# Minibinder variants against a Nocardiaceae ketosteroid isomerase-related protein

The target is a ketosteroid isomerase-related protein from Nocardiaceae.

Target sequence: MSEMLDLADKMFGALVLGNVAVLDKIYHSDVKIWHNWDNAEQSREDNLRILSGIPTRYDEFHYDNPRCTVLEDGFLRQHVIRATIGDKTVNVPTVFRVFVDSGKVRRIEEYLDAGQLRKVFA

Starting binder: SAAPELKRAIRVLIRKNELKAYDKLAAEKKAAEDAGGGEGEKKVEKVDADIDLLGDNVTTATASLSAVFKNPGNTTALTKLISAIAQIIKLANQ

Backbone model:
């Protein structure tokens, strides 16, 4: 099994749970996280704080139909975010371009339609 | 119909203590790294072990919570849930 695929599985398993202690060990100290909707770089600390909120923000939060393609400098991960609050569920196709250096995540670029995701919060 | 509210309340409890524990451990690790030397390195190793323990217990608590709410008769999952929460609280208060 590719070490890159093992890292990707560990990363997304932790992300879906908001498990910041695991992500802390996976992230480089200066990791940057970029999202297409704000075109800004989120710091390591801000990212970990926001991700820790996933289990309390959503009643259900899952990554469906994952497909991962190994690249020379990281991986490309495709999935559908399935998020539920109350009786509202949204399914948001998502792409992650993740850069890996020395076995740790250096940079994350996430692409999704934020408008689709925001509908779960009506 | 109180089950979703109880599940959410337990998730909030887990998250609150996880963040408290993580913030303390991250600050301790930073301080140990800044101090350096052999004693600094030994302290970093001890803090890293606690961060690993925190991560393991958060994973267990989250999975066990889901299992208990799927099948309330799952005594094994309930025991794991309670034990994992206790460990997270211990880390948050040490």
């Amino acid at each position: 099994m590719s070490e890159m695929l093992d890292l990707a599985d560990k990363m997304f398993g932790a992300l879906v749970l908001g498990n910041v202690a695991v992500l802390d060990k996976i992230y480089h100290s200066d990791v940057k996280i970029w999202h297409n909707w704000d075109n800004a770089e989120q710091s390591r600390e801000d990212n970990l704080r926001i991700l820790s909120g996933i289990p309390t923000r959503y009643d259900e939060f899952h990554y469906d139909n994952p497909r991962c393609t190994v690249l020379e400098d990281g991986f490309l991960r495709q999935h559908v975010i399935r998020a539920t609050i109350g009786d509202k569920t949204v399914n948001v196709p998502t792409v992650f371009r993740v850069f890996v250096d020395s076995g740790k995540v250096r940079r994350i670029e996430e692409y999704l339609d934020a408008g689709q995701l925001r509908k779960v919060f009506a | 119909s109180a089950a979703p509210e109880l599940k959410r309340a337990i998730r909030v409890l887990i998250r609150k203590n996880e963040l408290k524990a993580y913030d303390k451990l991250a600050a301790e690790k930073k301080a140990a790294e800044d101090a350096g030397g052999g004693e600094g390195e030994k302290k970093v190793e001890k803090v890293d072990a606690d961060i690993d323990l925190l991560g393991d217990n958060v994973t267990t608590a989250t999975a066990s919570l889901s299992a208990v709410f799927k099948n309330p008769g799952n005594t094994t999952a309930l025991t794991k849930l309670i034990s994992a929460i206790a460990q997270i609280i211990k880390l948050a208060n040490q």

All structures and binding changes here are computed predictions, not measurements.

## 1. Thr59Ser

Thr59, on the binder's second helix, touches target Leu17 and hydrogen-bonds to target Asn19. Serine is expected to hurt, so the starting design stays. The variant cannot be placed confidently on the target; possibly threonine's methyl group supplies useful packing.

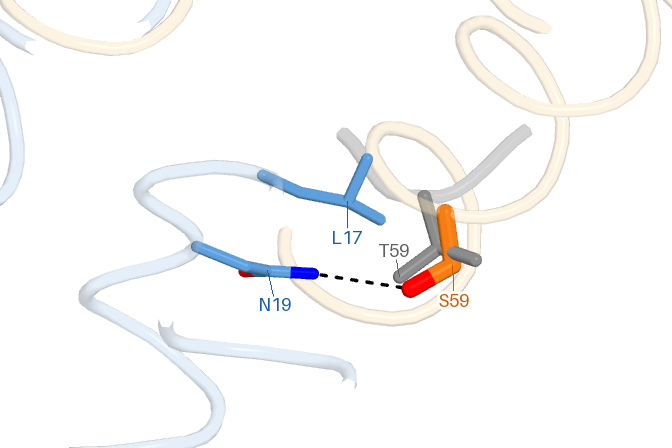
Thr59Ser, with the old side chain gray, the new one orange, and target Leu17 and Asn19 blue. Here and below, any dashes link polar atoms that lie close in one sampled model; the text counts only contacts that most of the models share.

## 2. Ala63Leu

One turn along, binder Ala63 makes no consistent target contact. The leucine design far outperforms the start in silico and becomes the running best. Leu63 reaches target Leu17, probably burying hydrophobic surface that alanine is too short to cover.

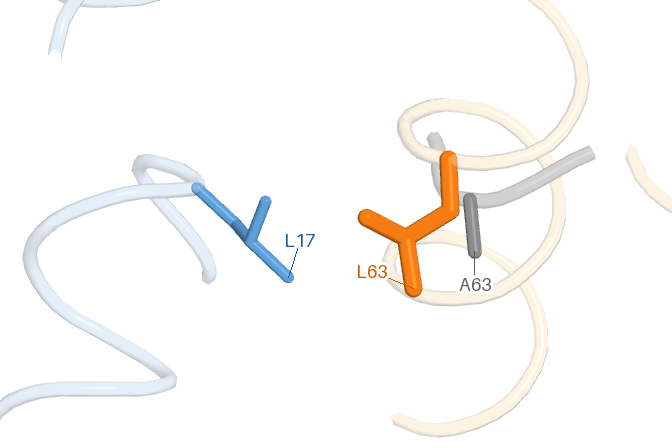
Ala63Leu beside target Leu17.

## 3. Pro4Arg

Pro4, early in the binder's first helix, has no stable partner on the target. The predicted effect of arginine is strongly positive, and it is carried forward. Arg4 rests against target Asp59 and forms a salt bridge with it, so charge pairing is a likely contributor.

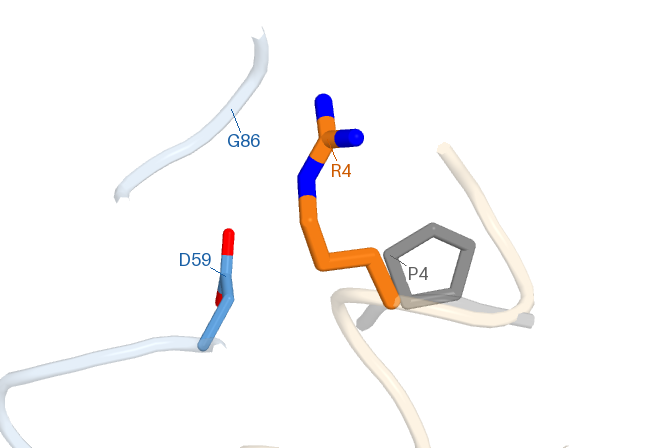
Pro4Arg with target Asp59 and Gly86.

## 4. Gly55Ile

Binder Gly55, in the second helix, hydrogen-bonds through its backbone to target Asn19. Isoleucine is expected to hurt badly and is dropped. No reliable binding mode emerges. The helix probably approaches the target too closely here to fit a branched side chain.

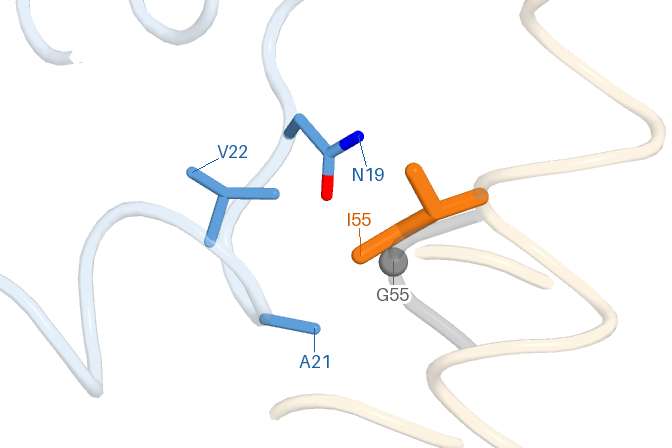
Gly55Ile laid onto the earlier design's pose, with target Asn19, Ala21 and Val22.

## 5. Arg15Asn

From the first helix, binder Arg15 lies across target Ser52, Gly53 and Thr56, hydrogen-bonding to Ser52 and the Arg49 backbone. Asparagine underperforms in silico, so arginine stays. Asn15 touches Thr56 and bonds to the Ser52 backbone, but seems too short to span the whole patch. Binder Arg4 also loses its salt bridge.

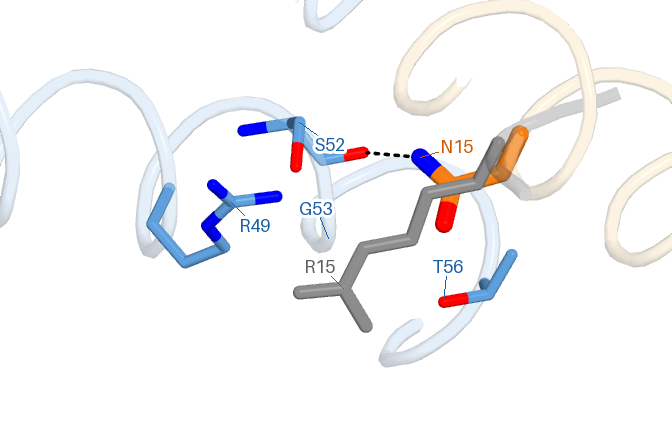
Arg15Asn with target Arg49, Ser52, Gly53 and Thr56.

## 6. Arg11Tyr

A turn earlier, binder Arg11 hydrogen-bonds to the target backbone at Pro55, Tyr58 and Asp59, and leans on Pro55 and Thr56. Tyrosine's predicted effect is strongly negative, and it is rejected. Tyr11 keeps only the Thr56 contact, presumably because its rigid ring cannot bring a donor to those backbone groups. Binder Arg15 also loses contacts, although binder Asp48 gains a salt bridge to target Lys25.

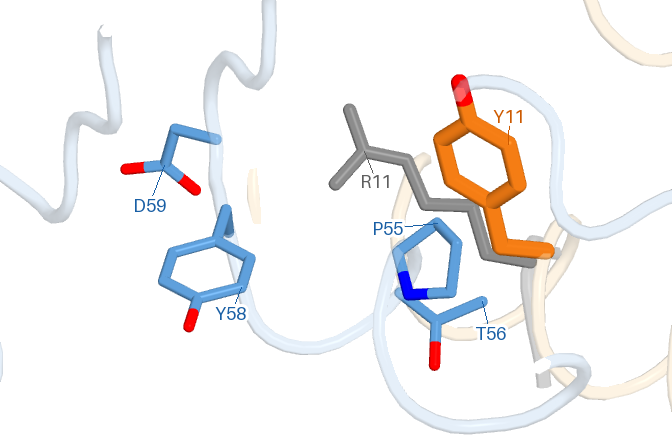
Arg11Tyr with target Pro55, Thr56, Tyr58 and Asp59.

## 7. Gly55Pro

Proline replaces binder Gly55, whose backbone bonds to target Asn19. This design greatly underperforms the running best in silico and is discarded. Its placement is uncertain, but proline adds bulk, lacks a backbone NH and tends to distort helices, any of which could spoil a close approach.

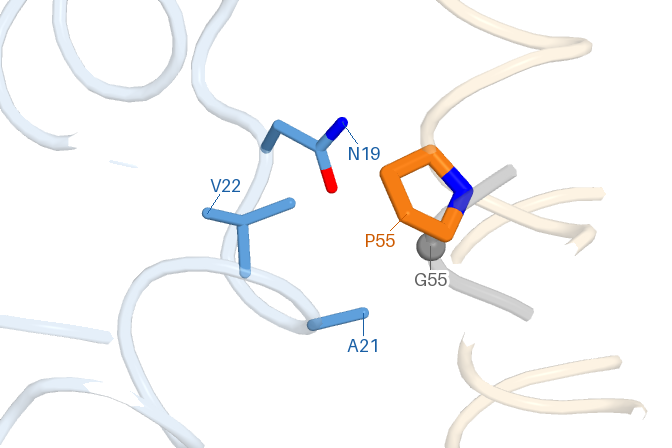
Gly55Pro near target Asn19, Ala21 and Val22.

## 8. Leu63His

In the running best, binder Leu63 only grazes target Leu17. Histidine is expected to hurt considerably, so leucine remains. His63 does sit against Leu17, so contact alone doesn't explain the result. A polar ring may simply be a poor partner for a hydrocarbon side chain.

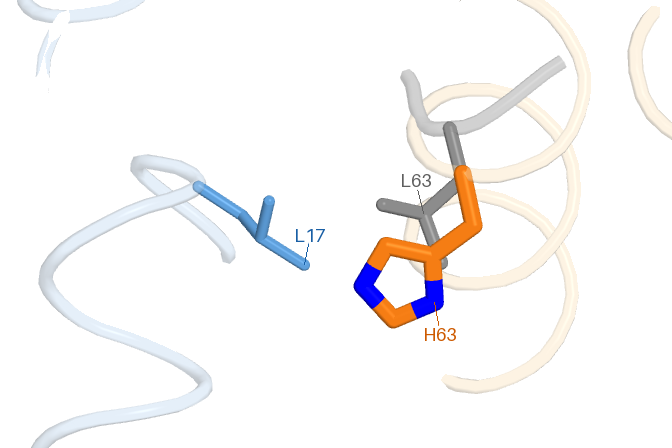
Leu63His next to target Leu17.

## 9. Thr62Met

Neighbouring binder Thr62 also contacts target Leu17. Methionine is expected to help and joins the running best. Met62 touches both Leu17 and target Pro55, suggesting that a long, flexible, nonpolar chain can bridge them. Binder Leu63 now settles against Leu17 and binder Tyr22 against target Ala21, while binder Arg15 loses its bond to target Arg49.

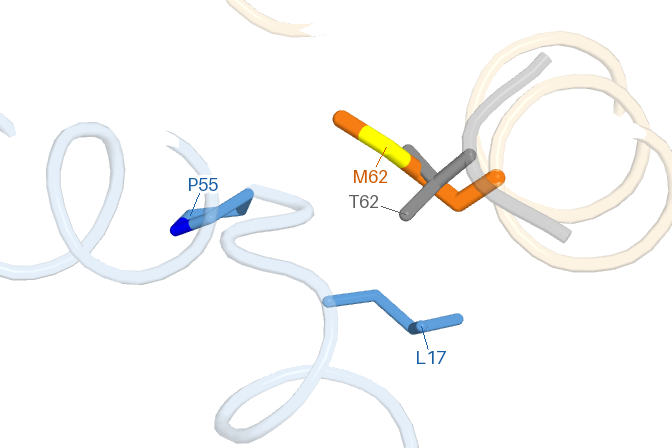
Thr62Met with target Leu17 and Pro55.

## 10. Ile51Glu

Binder Ile51, on the second helix, sits against target Ala21 and Lys25. For glutamate the predicted effect is strongly negative, and the mutation is dropped. The modelled complex is too uncertain to give contacts. Placing a charge against Ala21 plausibly costs more than pairing with Lys25 could repay.

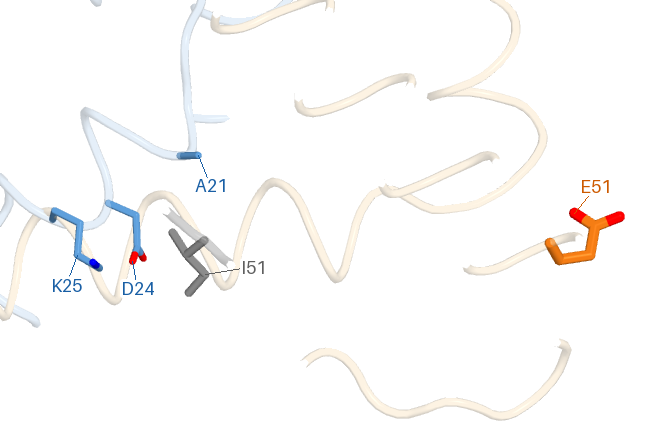
Ile51Glu overlaid on the earlier design's pose, with target Ala21, Asp24 and Lys25.

## 11. Asp48Glu

A turn earlier, binder Asp48 touches target Lys25 and hydrogen-bonds to it through its own backbone. Glutamate underperforms by a wide margin in silico, leaving aspartate in place. Glu48 holds no lasting target contact, and binder Tyr22 loses touch with target Leu48. Since the charge is unchanged, the extra length may be responsible.

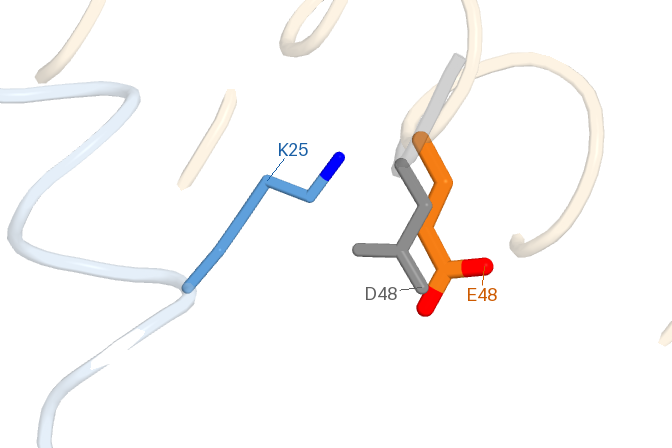
Asp48Glu beside target Lys25.

## 12. Arg11Gly

This mutation removes the side chain of binder Arg11, which touches target Pro55 and bonds to the backbone of Pro55, Tyr58 and Asp59. The predicted effect is negative, so arginine is retained. Gly11 merely brushes target Thr56, and the missing hydrogen bonds probably matter. Binder Arg8 also loses its bond to Thr56, while binder Arg15 trades some contacts for bonds to the target backbone at Leu17 and Gly18.

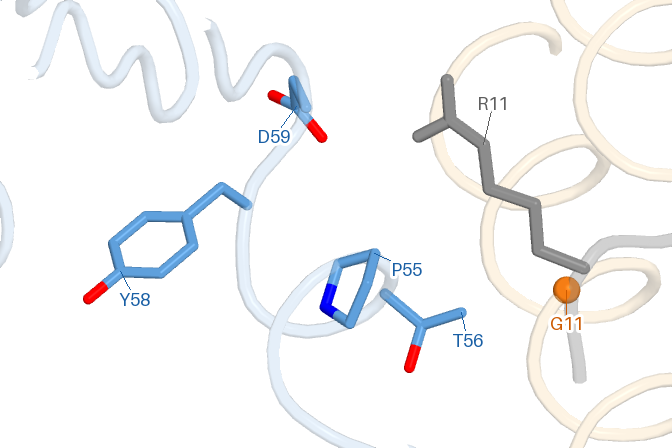
Arg11Gly with target Pro55, Thr56, Tyr58 and Asp59.

## 13. Glu18Gln

Binder Glu18, in the first helix, touches target Val20 and hydrogen-bonds to its backbone. The glutamine design outperforms the running best in silico and replaces it. Gln18 keeps both contacts and adds a bond to the backbone of target Gly18, likely because an amide can donate hydrogen bonds as well as accept them. Binder Arg15 regains its bond to target Arg49, while binder Tyr22 leaves target Ala21.

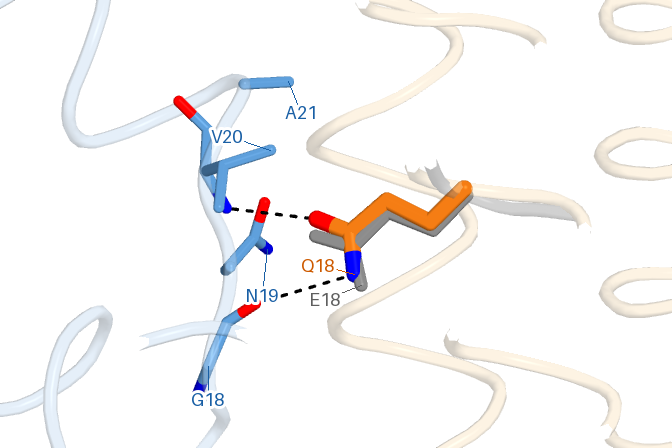
Glu18Gln with target Gly18, Asn19, Val20 and Ala21.

## 14. Gly55Leu

Leucine goes in at binder Gly55, the site of the backbone bond to target Asn19. It is expected to hurt severely, and glycine stays. No dependable complex is predicted. Leucine suits helices well, so crowding is a likelier explanation than helix disruption.

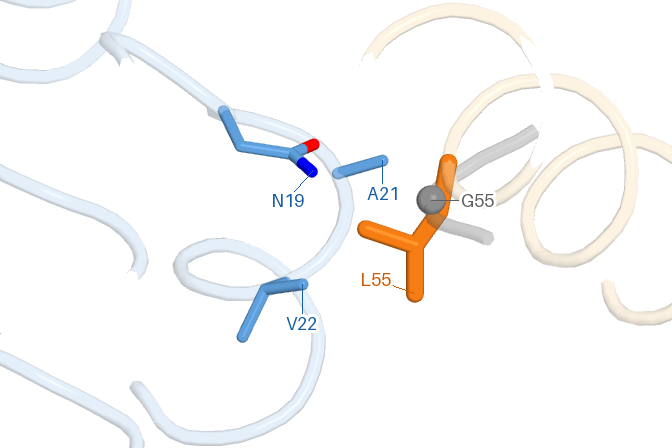
Gly55Leu near target Asn19, Ala21 and Val22.

## 15. Arg11Lys

Binder Arg11 now rests on target Pro55 and bonds to the backbone of Tyr58 and Asp59. Lysine's predicted effect is about neutral, and the running best is unchanged. Lys11 preserves these contacts and also bonds to the Pro55 backbone, though binder Arg8 loses its salt bridge to target Asp59. Either long, positively charged donor appears adequate.

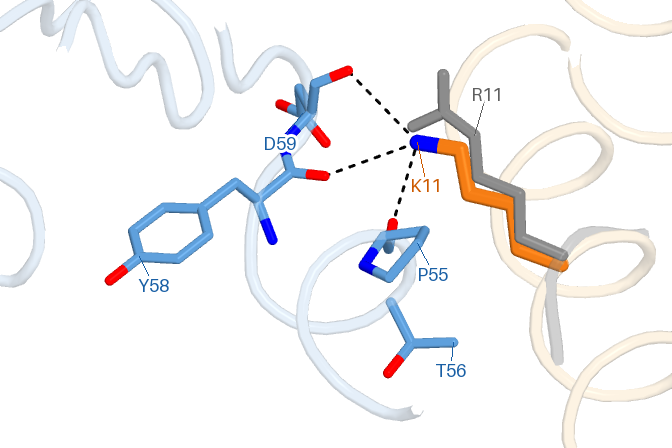
Arg11Lys with target Pro55, Thr56, Tyr58 and Asp59.

## 16. Ile51Trp

Tryptophan replaces binder Ile51, which contacts target Ala21 and Lys25. The two perform about equally in silico, so isoleucine is kept. Trp51 retains both contacts, reaches target Asp24 and bonds to the Ala21 backbone. Losses elsewhere may offset this: binder Tyr22 lets go of target Arg44 and Leu48, and binder Asp48 loses its hydrogen bond to Lys25.

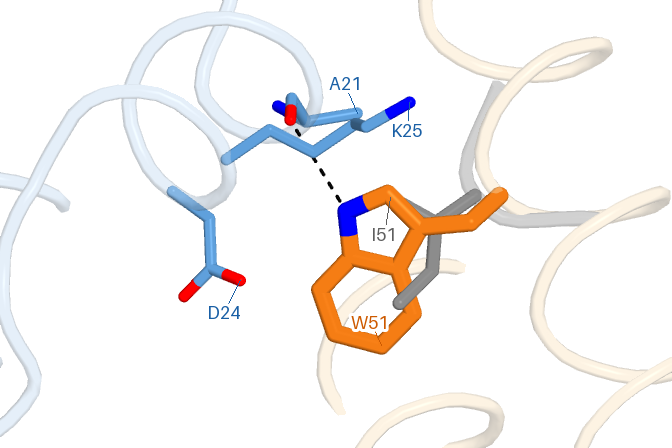
Ile51Trp with target Ala21, Asp24 and Lys25.

## What the predictions favor

The overall best is design 13, carrying Pro4Arg/Glu18Gln/Thr62Met/Ala63Leu. It far outperforms the start in silico, and its interface is confidently predicted.

Final binder: SAARELKRAIRVLIRKNQLKAYDKLAAEKKAAEDAGGGEGEKKVEKVDADIDLLGDNVTTAMLSLSAVFKNPGNTTALTKLISAIAQIIKLANQ

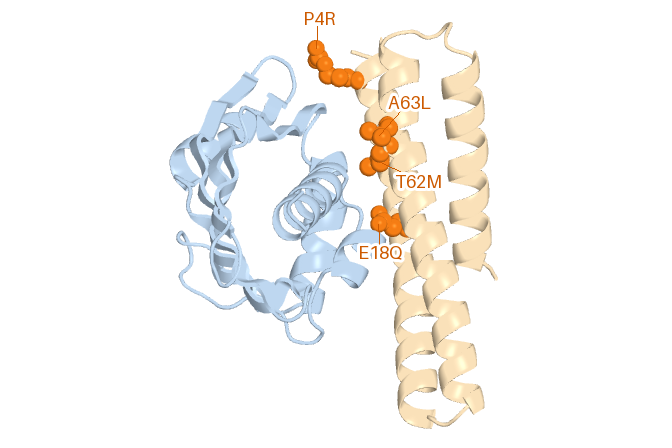
The final complex, with the target pale blue, the binder pale orange, and side chains that differ from the start as orange spheres.

On the binder's first helix, the predictions favor long hydrogen-bond donors: arginine at 4 near target Asp59, arginine or lysine at 11 for the target backbone, arginine at 15 across target Ser52 to Thr56, and glutamine at 18 beside target Gly18 and Val20. In the final model, Arg4 touches target Asp59 and Gly86, while binder Arg8 supplies the salt bridge to Asp59. Binder Tyr22 and Asp23 also engage the target, but their importance is untested.

On the second helix, they favor a close, largely nonpolar fit: glycine at 55 against target Asn19, and Thr59, Met62 and Leu63 around target Leu17. Binder position 51 takes isoleucine or tryptophan against target Ala21, and 48 prefers aspartate beside target Lys25.

The predictions argue against added bulk at binder position 55, glutamate at 48 or 51, histidine at 63, tyrosine or glycine at 11, asparagine at 15 and serine at 59.